Side-chain replacements in a nanobody directed at a bacterial DUF503 protein

The target was a bacterial protein containing DUF503, a domain of unknown function, and the binder was a nanobody, numbered here sequentially along its chain.

Target sequence: MHVGTCEIRLRLHQIDSLKAKRGICKSLVAQLRNRFNVSVSEVEHLDSKEYLGLGIGSVSSSKAVIDQSFMRILEVLSDDRRFEVEDYAQTYL

Starting nanobody: QVQLQESGGGLVQPGGSLRLSCAASGLTSDRYIWSWYRQAPGKERELVATTRIRTDSTQYADSVKGRFTISRDNAKNTVSLQMNSLKPEDTAVYYCNLFAYVSGKFQFYWGQGTQVTVSS

The site comprised a target helix, bearing Met71, Leu74, Glu75, Ser78 and Asp79, and a strand running from Glu84 to Tyr92. The nanobody initially met the helix through CDR3 and framework residues, and the strand through all three CDRs. All structures and binding outcomes were computed, not measured.

(1) Ile33Val in CDR1, combined with Phe108Arg in CDR3, was predicted to destabilize the complex greatly. Ile33 had rested against target Tyr88, and Phe108 against target Met71, Leu74 and Glu75. The variant could not be placed reliably, and the pairing left individual effects unresolved.

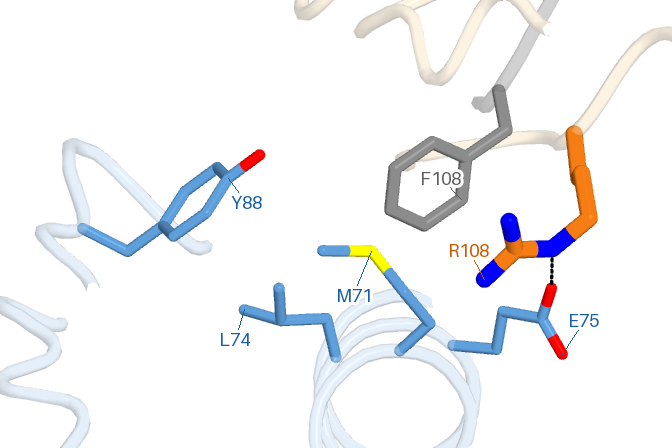
Phe108Arg near target Met71, Leu74, Glu75 and Tyr88, with the old side chain gray, the new one orange and target residues blue. In every panel, a dashed line is a polar contact in that particular model; the text counts only contacts that most of the models share.

(2) With Phe108Arg alone, the nanobody became a far weaker predicted binder, again without a dependable pose. This replacement was therefore sufficient for a large loss, probably because charged arginine could not substitute for a ring covering target Met71 and Leu74. The starting design remained the current lead.

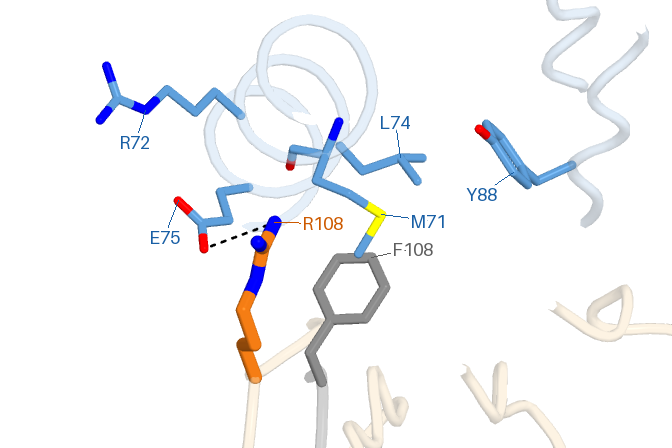
Phe108Arg with target Met71, Arg72, Leu74, Glu75 and Tyr88.

(3) The CDR3 variant Phe99Tyr behaved in the model as an equivalent of the current lead and was not adopted. Tyrosine preserved the ring's packing against target Leu74, Val85 and Tyr88 and added a hydrogen bond to Ser78. That bond may only have repaid the cost of removing the hydroxyl from water.

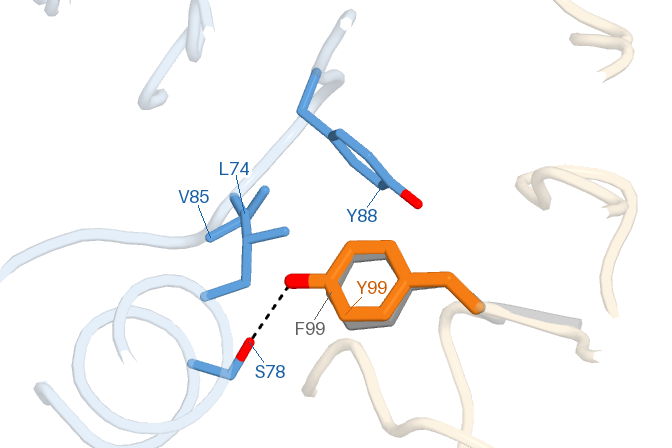
Phe99Tyr with target Leu74, Ser78, Val85 and Tyr88.

(4) Phe106Ile, also in CDR3, was expected to bind more weakly than the current lead. Phenylalanine had lain against target Val85 and Glu86, whereas the isoleucine variant had no well-defined binding mode. A shorter, branched side chain presumably covered this surface less well.

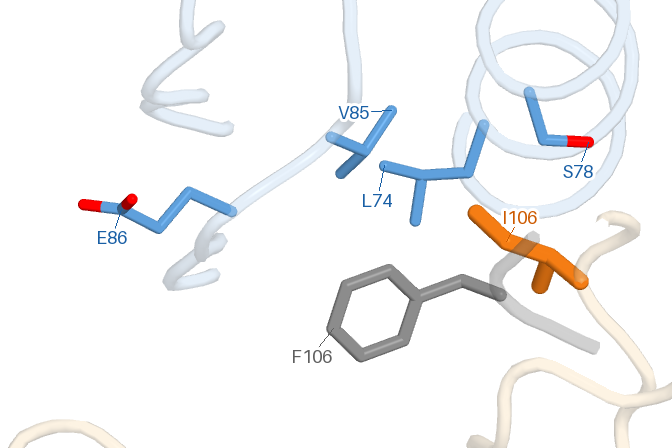
Phe106Ile with target Leu74, Ser78, Val85 and Glu86.

(5) Phe99Val strongly destabilized the modelled complex, and its pose was uncertain. Since tyrosine had been tolerated, the likely cause was removal of the ring, leaving valine too short to span target Leu74, Val85 and Tyr88.

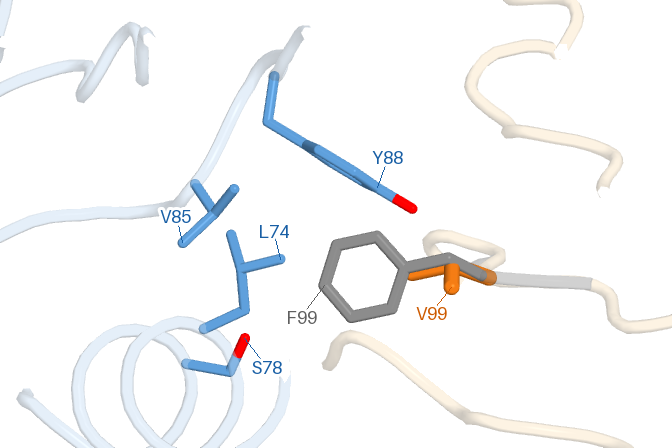
Phe99Val, laid onto the earlier design's pose, with target Leu74, Ser78, Val85 and Tyr88.

(6) Introducing Ile33Ala gave a stronger predicted binder, which became the current lead. Alanine only grazed target Tyr88, against which isoleucine had packed. In CDR2, however, Ile53 gained packing with Tyr88 and a backbone hydrogen bond to target Asp87, and Arg52 now packed against Asp87, although Phe99 lost contact with target Val85. The smaller residue apparently let CDR2 settle against the strand.

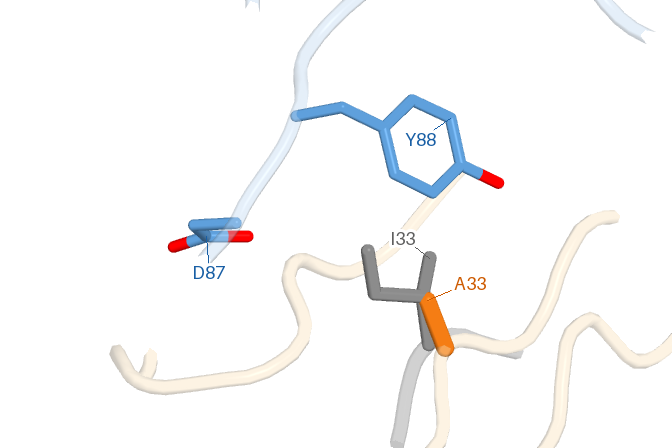
Ile33Ala with target Asp87 and Tyr88.

(7) The variant carrying Ser57Arg in CDR2 and Gln107Arg in CDR3 was computed to be an improved binder, and both were carried forward. Neither original residue had engaged the target consistently, nor did Arg57. Arg107, by contrast, packed against target Glu75 and formed a salt bridge with Asp79. Binder Gln59 and the Phe108 backbone gained hydrogen bonds to target Thr91 and Glu75, respectively, while binder Arg54 left target Glu86. The contacts suggested a benefit from positive charge beside the acidic helix, but the replacements were not separated here.

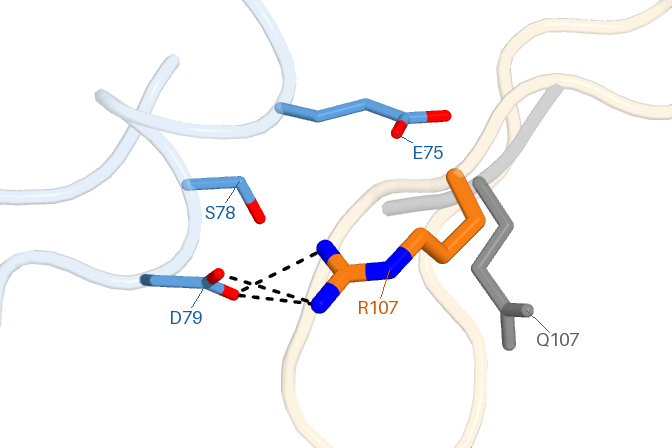
Gln107Arg with target Glu75, Ser78 and Asp79.

(8) Ile53Phe in CDR2 was predicted to bind far more weakly than the current lead. The ring spread across target Val85 to Tyr88, but the backbone hydrogen bond to Asp87 disappeared, as did the packing of binder Leu47 on target Gln90 and binder Phe106 on target Val85. The extra bulk probably disturbed the loop's alignment with the strand.

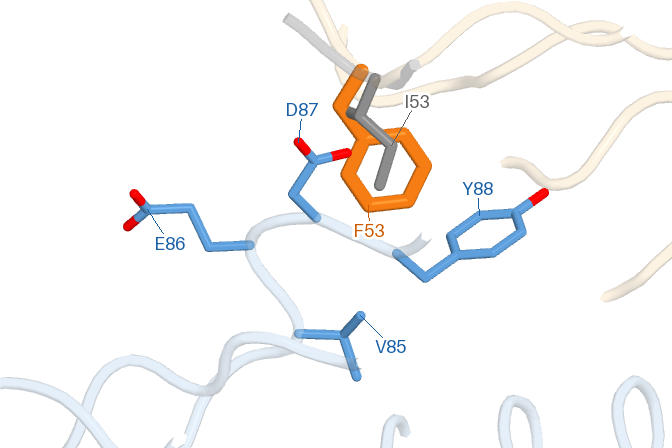
Ile53Phe with target Val85, Glu86, Asp87 and Tyr88.

(9) Ser35Leu in CDR1 destabilized the predicted complex. Like serine, leucine scarcely reached target Tyr88. Meanwhile, the Phe106 backbone lost a hydrogen bond to target Ser78, and Arg107 no longer packed on target Glu75, suggesting that the larger residue had shifted CDR3.

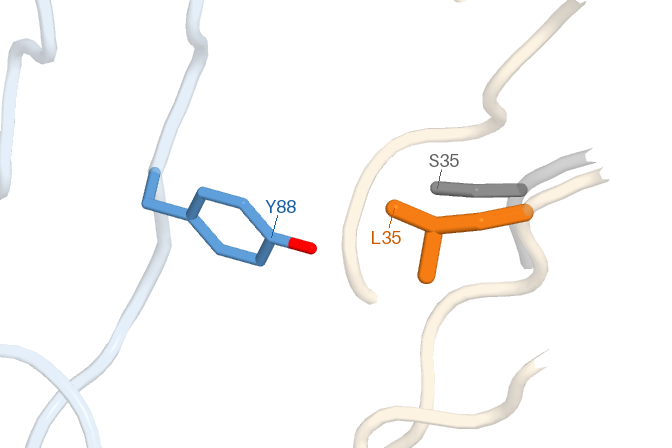
Ser35Leu with target Tyr88.

(10) With Phe99Leu, the nanobody became a much weaker binder in the prediction. The contacts of Phe99 with target Leu74 and Tyr88 gave way to an unresolved pose. Taken with the valine and tyrosine variants, this implied a need for a flat aromatic ring beyond hydrophobicity alone.

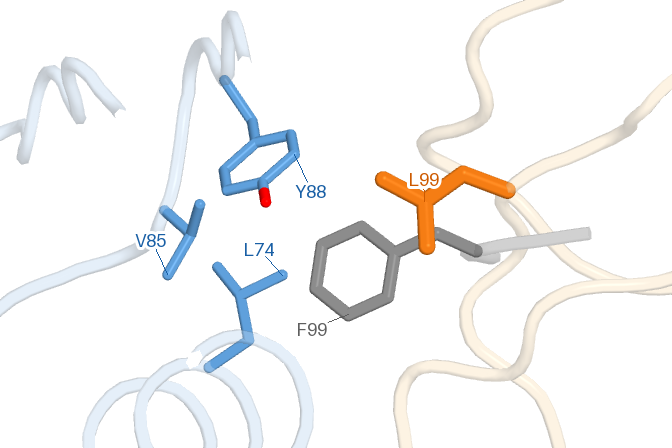
Phe99Leu with target Leu74, Val85 and Tyr88.

(11) The CDR2 variant Arg52Gly behaved as an improved binder in the model and became the current lead. Glycine gave up the packing and salt bridge with target Asp87, but Arg57 took over the salt bridge. In the framework, Glu46 paired with target Lys63 and the Leu47 backbone hydrogen-bonded to target Tyr92. Removing the side chain seemingly allowed a better overall fit, despite the loss of binder Gln59's bond to target Thr91 and binder Phe106's packing on target Val85.

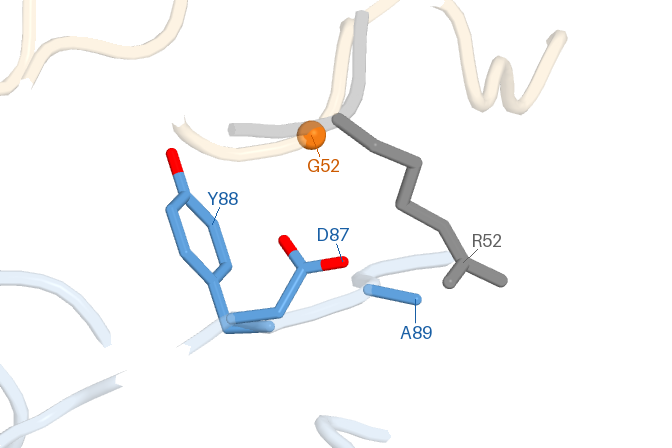
Arg52Gly with target Asp87, Tyr88 and Ala89.

(12) Phe99Leu together with Arg107His was expected to bind far more weakly than the current lead. No reliable pose emerged to show what became of the ring's contacts with target Leu74 and Tyr88, or the arginine's with Glu75 and Asp79. Because Phe99Leu had already caused a large loss alone, the effect of histidine could not be judged.

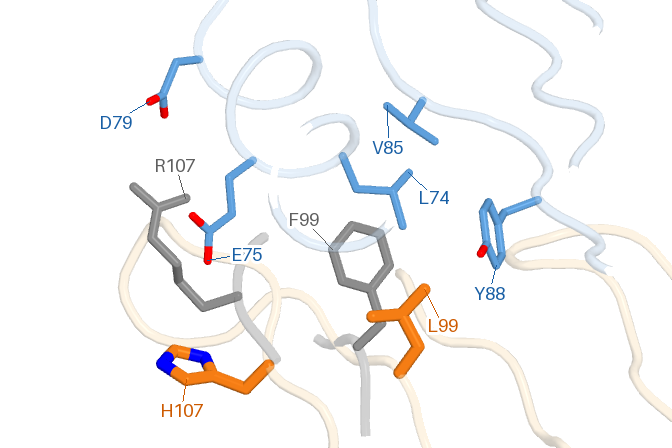
Phe99Leu and Arg107His with target Leu74, Glu75, Asp79, Val85 and Tyr88.

(13) Arg31Asn and Ala33Trp, both in CDR1, greatly destabilized the computed complex. Asparagine lost the salt bridge to target Glu84. Tryptophan pressed against target Val85, Asp87 and Tyr88, while binder Ile53 lost its hold on Asp87 and binder Leu47 its bond to target Tyr92. Crowding at position 33 would agree with the earlier gain from alanine, but the missing charge could also have contributed.

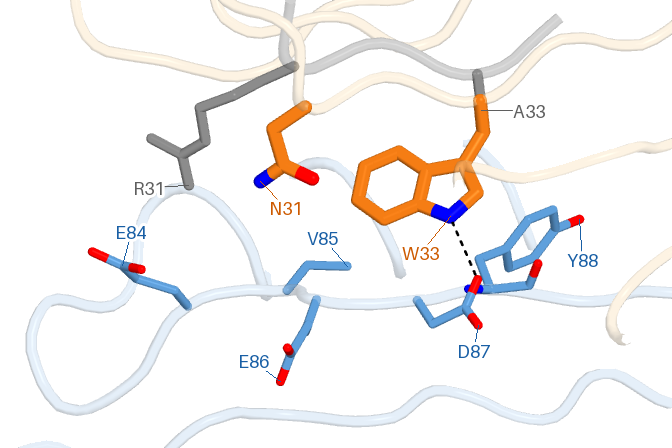
Ala33Trp and Arg31Asn with target Glu84, Val85, Glu86, Asp87 and Tyr88.

(14) Introducing Arg107Leu produced a weaker predicted binder. Leucine retained the packing on target Glu75 but could not form the salt bridge to Asp79, and new packing by binder Arg57 on target Ala89 and binder Phe106 on target Val85 did not compensate. This supported a contribution from the charge at position 107.

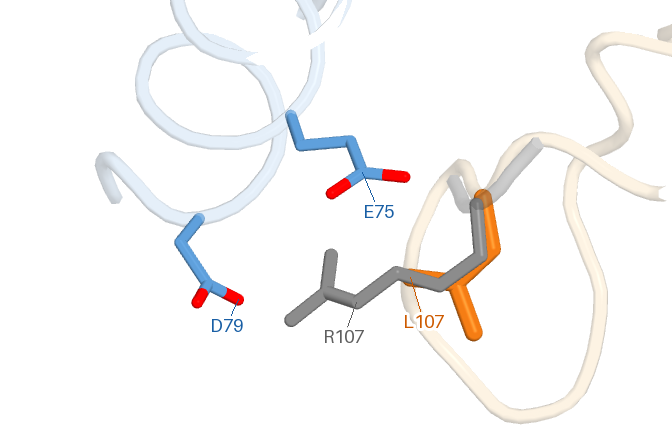
Arg107Leu with target Glu75 and Asp79.

(15) The Arg57Asn variant was modelled as equivalent to the current lead, so arginine was kept. Asparagine merely skirted the strand, forfeiting the salt bridge to target Asp87 and a hydrogen bond to the Tyr88 backbone. A new hydrogen bond from binder Thr55 to Asp87, with packing of binder Gln59 on target Gln90, may have offset these losses.

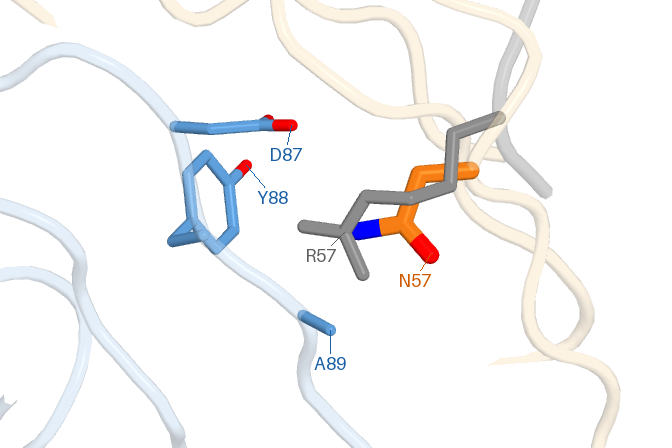
Arg57Asn with target Asp87, Tyr88 and Ala89.

(16) Lys105Gly in CDR3 was predicted to bind about as strongly as the current lead and was not retained. Lysine had bridged to target Asp79 in the starting design, but by this stage it only brushed Ser78 and Asp79, as did glycine. There was evidently little to lose.

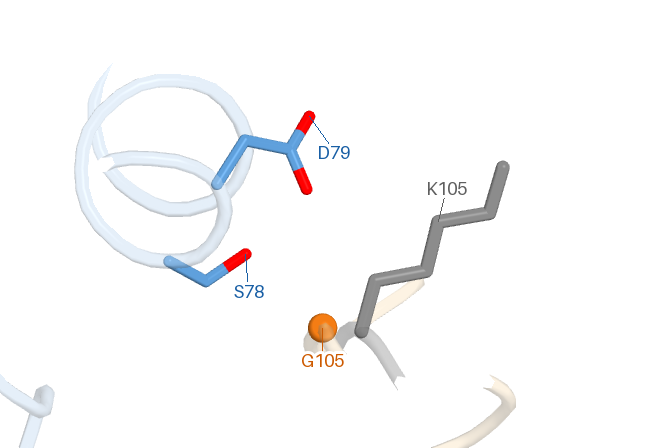
Lys105Gly with target Ser78 and Asp79.

(17) Gly52Leu severely destabilized the predicted complex. Leucine packed on target Asp87, which glycine had hardly touched, and binder Arg54 and Gln59 gained contacts with the strand. However, the bridge from Arg57 to Asp87 and the bond from the Leu47 backbone to target Tyr92 were lost. Both had appeared when Arg52 was removed, suggesting that bulk here obstructed the preferred fit.

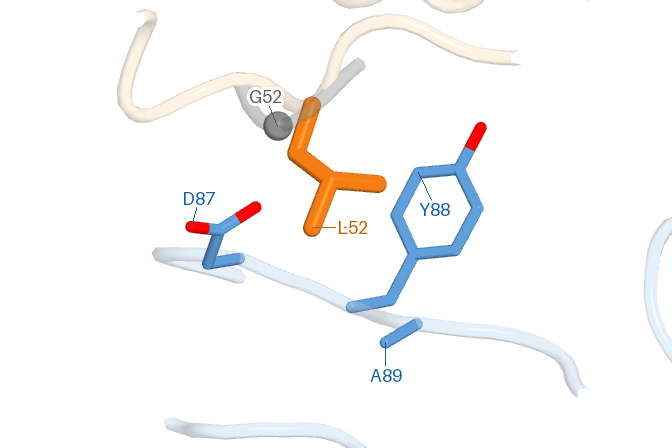
Gly52Leu with target Asp87, Tyr88 and Ala89.

The best design overall was variant 11, carrying Ile33Ala, Arg52Gly, Ser57Arg and Gln107Arg. Its interface was modelled with confidence, and it was predicted to bind far more strongly than the starting nanobody.

Final nanobody: QVQLQESGGGLVQPGGSLRLSCAASGLTSDRYAWSWYRQAPGKERELVATTGIRTDRTQYADSVKGRFTISRDNAKNTVSLQMNSLKPEDTAVYYCNLFAYVSGKFRFYWGQGTQVTVSS

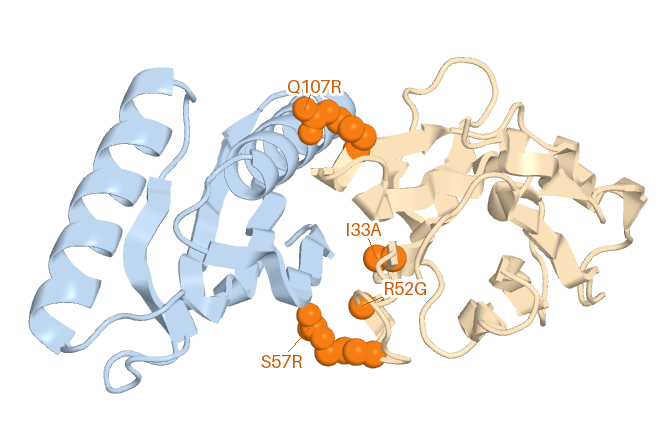
The whole final complex, with the target pale blue, the binder pale orange and side chains differing from the start as orange spheres.

The predictions favored aromatic binder residues over the target's hydrophobic patch: Phe or Tyr at 99 against Leu74 and Tyr88, and Phe108 against Met71 and Leu74, flanked by the untested framework residues Tyr37 and Trp110. Phenylalanine was also preferred to isoleucine at 106. At the acidic rim, they favored Arg107 beside target Glu75 and Asp79. Binder Arg31 paired with target Glu84 but was never tested alone, and the charges at 57 and 105 appeared dispensable when removed singly.

Along the strand, the predictions favored small binder residues, namely Ala33, Ser35 and Gly52, together with Ile53. This arrangement accompanied backbone hydrogen bonds from binder Ile53 and Leu47 to target Asp87 and Tyr92. The changes to avoid were aliphatic residues at 99, arginine at 108, loss of charge at 107 and added bulk facing the strand, where extra local packing repeatedly coincided with lost contacts elsewhere and weaker predicted binding.